The target was the gamma subunit of glutaconyl-CoA decarboxylase from Clostridia.

Target sequence: MSVAVNAPMAGKLISVDVKVGDAVKKGDPVATVEAMKMLIKVFAPSDGTVASIDAEPNTNVDPAKAIITLG

Starting nanobody, numbered sequentially: QVQLQESGGGLEQPGGSLRLSCATSGVISSNNIIGWYRQAPGKQRELVATFNDKDRYEYADFVEGRFTISRDNAKNTVYLQMNGLRPEDTAVYYCHAVFFPDEDGPYEVYWGQGTQVTVSS

Modelled complex:
């Protein structure tokens, strides 16, 4: 069962703060998005292991696209 | 508990106008970002327009100056004025809000149910 981690709003992905294989807990910051000239942390919605990183830094992200997939 | 309710959608002709409303209820954080997204059939939901509590605005490139987002705080309502409508604007339009009770802490995300806008060809 995979879980997508999406941005809370449209913006630019600044960094992905975890790597494939990392264990994360619900509420851990896993990525940073810039929107409205604010840096917004993206939080893991559940416990899991990072299965893939689905977006590249310096690209546009939005609530419909996964940044990270947890396994 | 915050709720967002959209209204004002409908059928229009190319070049026509519609005004969408998003009524908010409940306790609203002063630090917020509120806006509109849309989803056309078979496409992903995409940003249309948004603003924050410090009057910074963003519009998607496809808006091309045709839409204006605004707020009436006395009515707790956010509007999207849509002028110069085109068939490709046909979509369900969703109100979207992100509230930041603490600047670096958890945020709250809310979506409305959506309102249909159809522009005939």
């Amino acid at each position: 069962m995979s879980v997508a981690v999406n941005a809370p709003m449209a913006g630019k992905l600044i960094s992905v703060d975890v790597k494939v294989g990392d264990a994360v807990k619900k509420g851990d910051p896993v990525a940073t998005v810039e929107a409205m000239k604010m840096l917004i942390k993206v939080f893991a919605p559940s416990d899991g292991t990072v299965a893939s990183i689905d977006a590249e830094p310096n690209t546009n992200v939005d609530p419909a696209k996964a940044i990270i997939t947890l396994g | 508990q915050v709720q967002l309710q959209e209204s004002g959608g409908g059928l229009e002709q190319p070049g026509g106008s519609l005004r969408l409303s998003c009524a908010t209820s409940g306790v609203i954080s002063s630090n917020n970002i509120i806006g509109w997204y849309r989803q056309a059939p078979g496409k992903q939901r995409e940003l249309v327009a948004t603003f924050n509590d410090k009057d910074r605005y963003e519009y998607a490139d496809f808006v091309e100056g045709r839409f204006t987002i605004s707020r009436d705080n006395a009515k707790n309502t956010v509007y999207l004025q849509m002028n110069g409508l085109r068939p490709e604007d046909t979509a369900v339009y969703y109100c979207h809000a992100v509230f930041f009770p603490d600047e670096d802490g958890p945020y709250e995300v809310y979506w409305g149910q959506g309102t249909q806008v159809t522009v005939s060809s």

All structures, and every gain, loss or tie in binding, were computed rather than measured.

The first candidate, with methionine in place of the binder's Tyr57 in CDR2 and threonine in place of Gly105 in CDR3, was predicted to be looser than the starting design, which remained the template. The original residues had only grazed the target's Met36 and Phe43, respectively. The candidate could not be placed reliably, so contacts did not explain the loss.

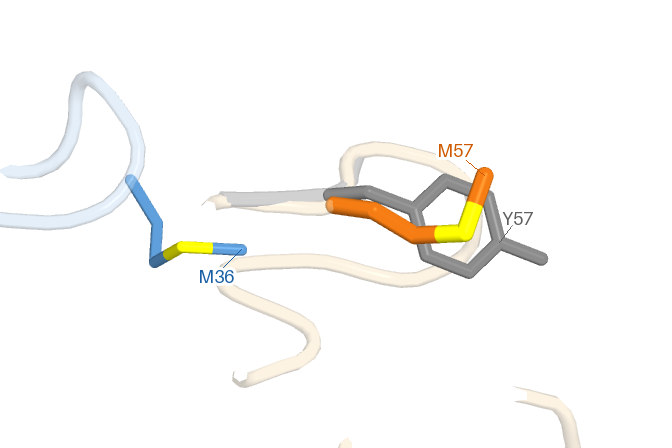
Methionine (orange) in place of Tyr57 (gray), overlaid on the template's pose near target Met36 (blue). Each close-up shows one of several predicted models, with close polar atoms joined by dashes; the description keeps to bonds found in a majority of the models.

The form with tyrosine in place of Arg56, aspartate in place of Gly105 and glycine in place of Pro106 was expected to grip more tightly, and became the template. In CDR2, Arg56 had held a positive charge against target Lys37. Tyrosine lay against both Lys37 and Met36, plausibly relieving repulsion. The two CDR3 positions still only brushed target Phe43, although neighboring Tyr107 gained a hydrogen bond to the backbone of target Lys41.

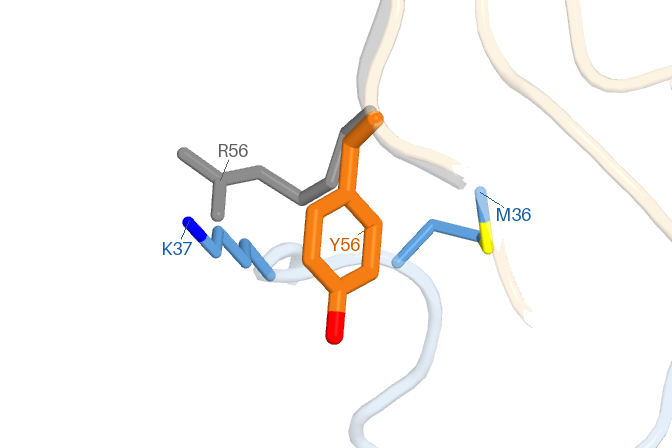
Tyrosine in place of Arg56, with target Met36 and Lys37.

With valine in place of Ile33 in CDR1 and lysine in place of Glu58 in CDR2, predicted binding improved, and both were kept. The smaller valine retained contact with target Met9 and Met36, position 58 eased away from Met36, and binder Phe100 now reached Met9. The hydrophobic side chains may have settled together better.

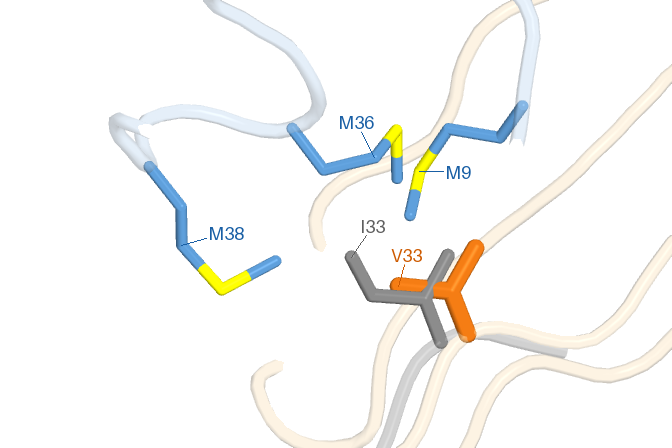
Valine in place of Ile33, with target Met9, Met36 and Met38.

Restoring glutamate in place of Lys58 and glycine in place of Asp105 gave predicted binding about level with the template, which was retained. Both positions touched the target only lightly before and after. The tie suggested that Val33 had mattered more than Lys58 in the preceding gain.

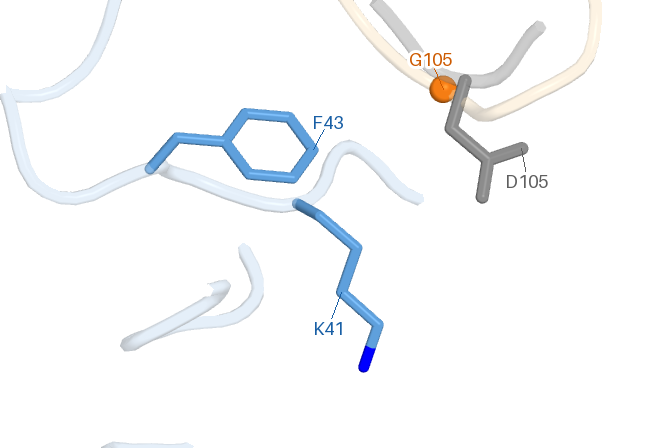
Glycine in place of Asp105, with target Lys41 and Phe43.

The candidate with arginine in place of Lys58 and lysine in place of Val109 had a far weaker predicted grip. Arginine shifted from target Met36 toward Ala10 and Gly11, and binder Thr50 lost its contact with Met36. In CDR3, Lys109 still met target Pro8, but a charge beside that nonpolar ring may have been costly.

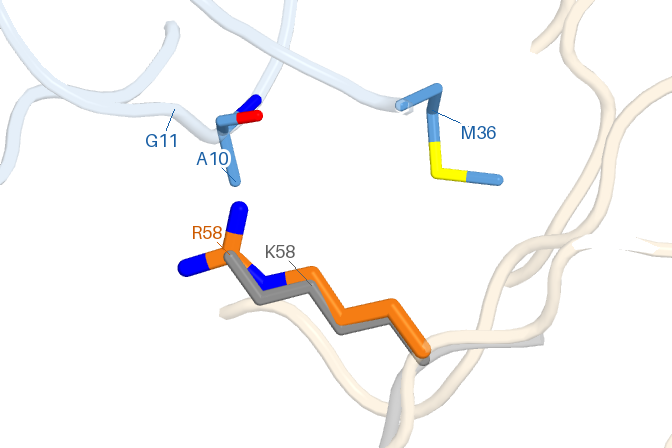
Arginine in place of Lys58, with target Ala10, Gly11 and Met36.

With tyrosine in place of Asn52, tryptophan in place of Tyr56 and asparagine in place of Tyr107, modelled binding suffered. Tyr52 stayed against target Met36, while Trp56 left Lys37 and spread over Met9, Ala10, Ala35 and Met36. Asn107 hydrogen-bonded to the target's Lys41 backbone but no longer covered Ile40 and Phe43. Framework Tyr37 lost its hydrogen bond to target Ala10, and Leu47 its contact there, suggesting a wider disturbance.

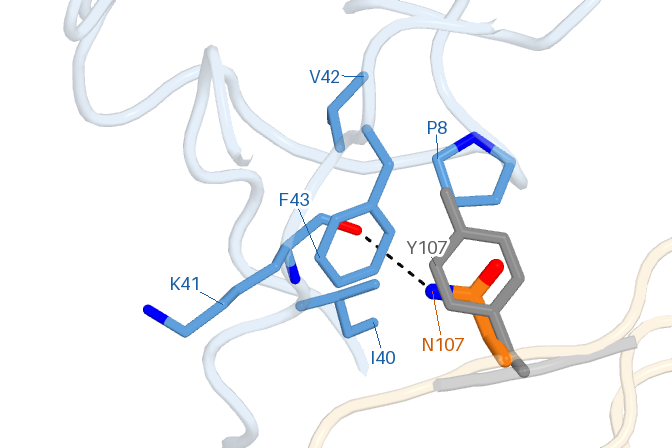
Asparagine in place of Tyr107, with target Pro8, Ile40, Lys41, Val42 and Phe43.

Glycine in place of Asp55 in CDR2, together with glutamate in place of Pro101 in CDR3, was computed to tighten binding, giving a new template. Neither position made lasting contact with the target before or after. Binder Tyr107 did gain contact with target Lys41, so the benefit may have come indirectly through loop shape.

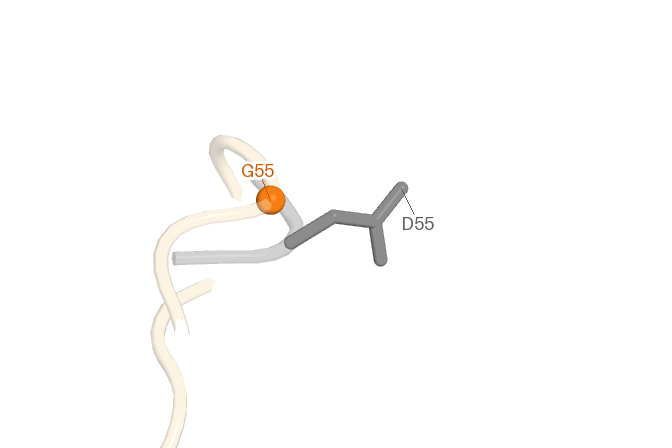
Glycine in place of Asp55, with no target residue near enough to show.

The form carrying threonine in place of Val98 and valine in place of Asp105, both in CDR3, was expected to hold far less tightly. Threonine still met target Met9 but brought a hydroxyl to a greasy contact. In this template Asp105 formed a salt bridge with target Lys41. Valine could not, and binder Tyr107 also lost its hydrogen bond and packing there. Either mutation could have been responsible.

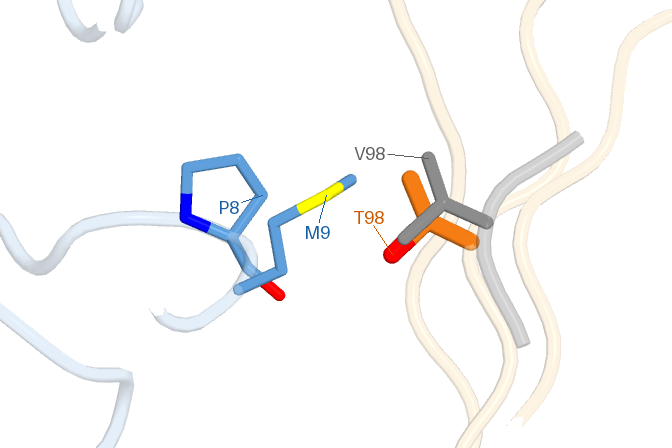
Threonine in place of Val98, with target Pro8 and Met9.

With glutamine in place of Tyr56 and isoleucine in place of Tyr107, predicted binding fell sharply. Glutamine only skimmed target Lys37, where the ring had rested. Tyr107 had spanned target Pro8, Ile40, Lys41 and Phe43, whereas isoleucine kept only Pro8 and lacked the backbone hydrogen bond. Hydrophobicity without the ring's reach appeared insufficient on this strand.

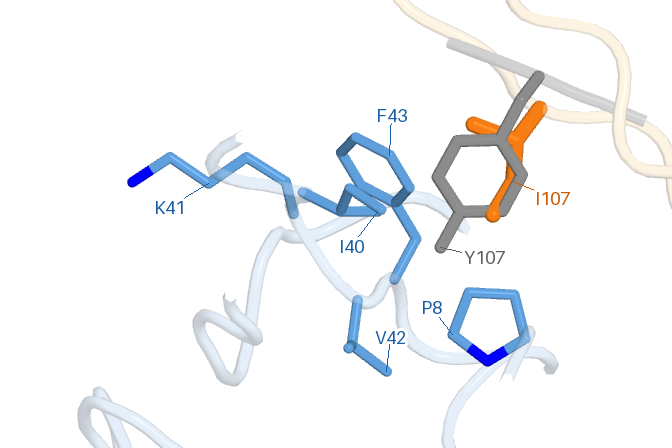
Isoleucine in place of Tyr107, with target Pro8, Ile40, Lys41, Val42 and Phe43.

A candidate with tyrosine in place of Asp53 and isoleucine in place of Val98 was predicted to be tighter and became the template. Position 53 in CDR2 had no stable target contact in either form. Isoleucine, one carbon larger, reached target Pro8 as well as Met9, probably filling spare room. Binder Gln44 and Asn52 gained hydrogen bonds to the target backbone at Ala64 and Met36, respectively, and Val33 reached target Met38. In exchange, Asp105 lost its salt bridge and Phe100 left target Met9.

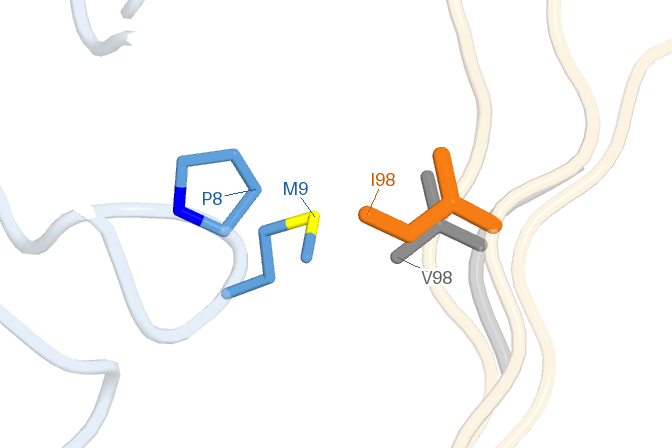
Isoleucine in place of Val98, with target Pro8 and Met9.

The form with proline in place of Val33 and tyrosine in place of Asn52 had a much weaker computed grip and no dependable docked structure. Both original residues had nestled against target Met36 and Met38. Proline may have distorted CDR1, and tyrosine may have been too bulky to preserve asparagine's hydrogen bond.

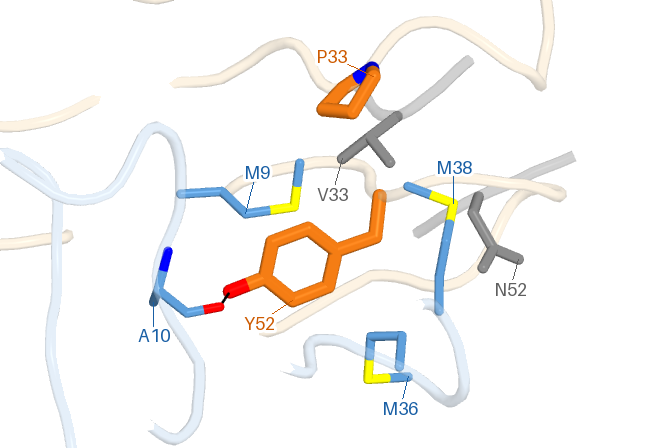
Tyrosine in place of Asn52 and proline in place of Val33, with target Met9, Ala10, Met36 and Met38.

On returning to arginine in place of Tyr56 and glycine in place of Asp105, predicted binding suffered badly. Arginine again set its charge beside target Lys37, and glycine gave up contact with target Lys41. Binder Gln44 also lost its hydrogen bond. Since glycine at 105 had been tolerated earlier, repulsion seemed the likelier cause, though the template had since changed.

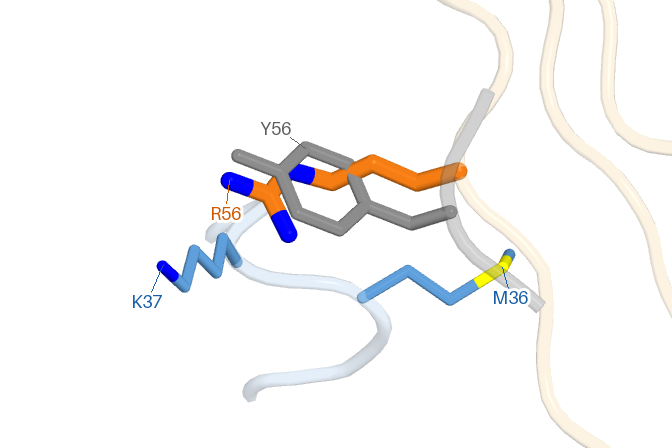
Arginine in place of Tyr56, with target Met36 and Lys37.

Glycine in place of Asn52, histidine in place of Phe100 and glutamate in place of Val109 made a candidate predicted to be far looser. Its position on the target was uncertain, leaving only inference. Glycine removed a side chain that had met target Met36 and Met38, histidine offered a more polar partner to Met38 and Ile40, and glutamate added charge where valine had grazed Pro8.

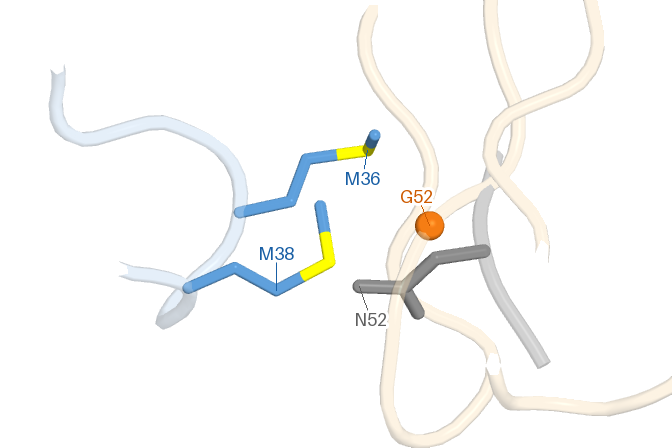
Glycine in place of Asn52, overlaid on the template's pose with target Met36 and Met38.

The form with methionine in place of His96, tryptophan in place of Ile98 and glutamate in place of Tyr107 was expected to grip far less tightly, and yielded no trustworthy complex. In CDR3, His96 had hydrogen-bonded to the backbone of target Pro8, which methionine's side chain could not do. Tryptophan may have crowded target Met9, and glutamate seemed ill suited to Ile40 and Phe43.

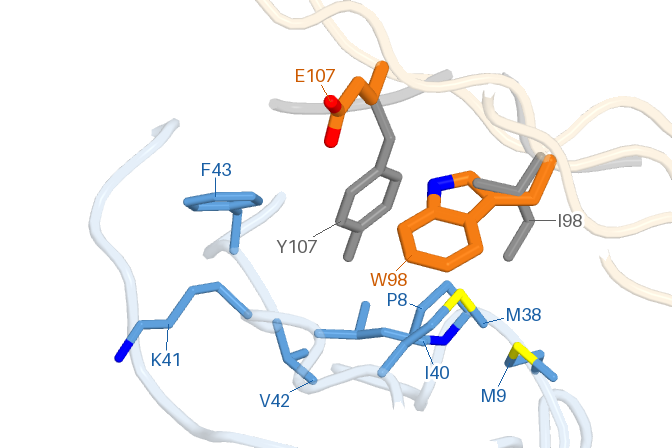
Glutamate in place of Tyr107 and tryptophan in place of Ile98, overlaid on the template's pose with target Pro8, Met9, Met38, Ile40, Lys41, Val42 and Phe43.

With tyrosine in place of Phe51 and valine in place of Phe100, modelled binding dropped steeply. Position 51 in CDR2 remained at the fringe of target Met36. Valine lost phenylalanine's contacts with target Met38 and Ile40, presumably for lack of reach, and binder Val33 and Asn52 also came away from Met38.

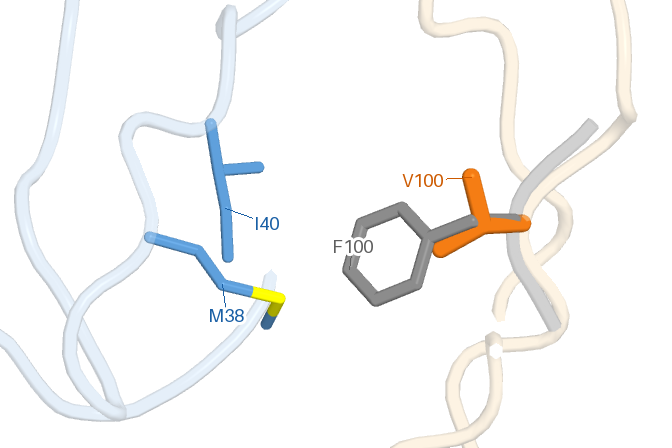
Valine in place of Phe100, with target Met38 and Ile40.

Serine in place of Thr50, paired with tyrosine in place of Phe100, was predicted to loosen binding. In CDR2, serine lacked threonine's methyl group and only brushed target Met36. Tyrosine made just glancing contact with target Met38 and Ile40, perhaps because its hydroxyl suited that nonpolar patch poorly.

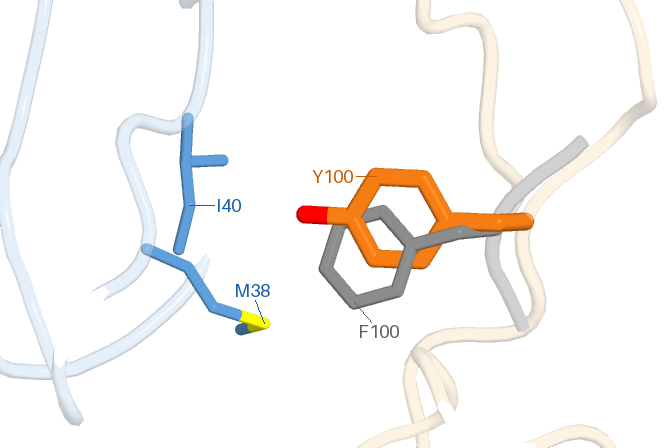
Tyrosine in place of Phe100, with target Met38 and Ile40.

The best design was the template that introduced Tyr53 and Ile98, which also carried Val33, Gly55, Tyr56, Lys58, Glu101, Asp105 and Gly106. It was predicted to bind far better than the start, with a confidently modelled interface.

Final sequence: QVQLQESGGGLEQPGGSLRLSCATSGVISSNNVIGWYRQAPGKQRELVATFNYKGYYKYADFVEGRFTISRDNAKNTVYLQMNGLRPEDTAVYYCHAIFFEDEDDGYEVYWGQGTQVTVSS

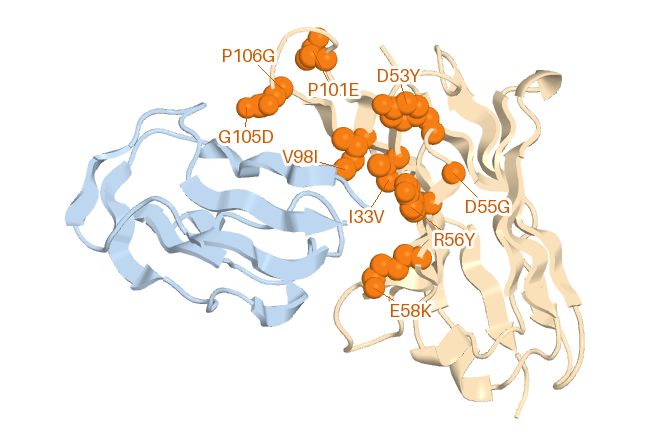
The final complex, with the target in pale blue, the binder in pale orange and the mutated side chains as orange spheres.

Overall, the predictions favored close nonpolar cover of the target's methionines: binder Val33 against Met9, Met36 and Met38, Ile98 against Pro8 and Met9, Thr50 against Met36, and Phe100 against Met38 and Ile40. They favored tyrosine at binder position 56, beside target Lys37, and at 107, across the strand from Ile40 to Phe43. Binder Tyr37, Gln44, Asn52, His96 and Tyr107 supplied hydrogen bonds to the target backbone, while framework Leu47 and Trp111 covered target Ala10 and Pro63.

Candidates fared worse in the predictions with arginine at 56, a charge at 109, proline at 33, polar or very bulky residues at 98, smaller or more polar residues at 100, or replacements for Asn52 or Tyr107. Because mutations always came in groups, each of these single-position preferences remained an inference.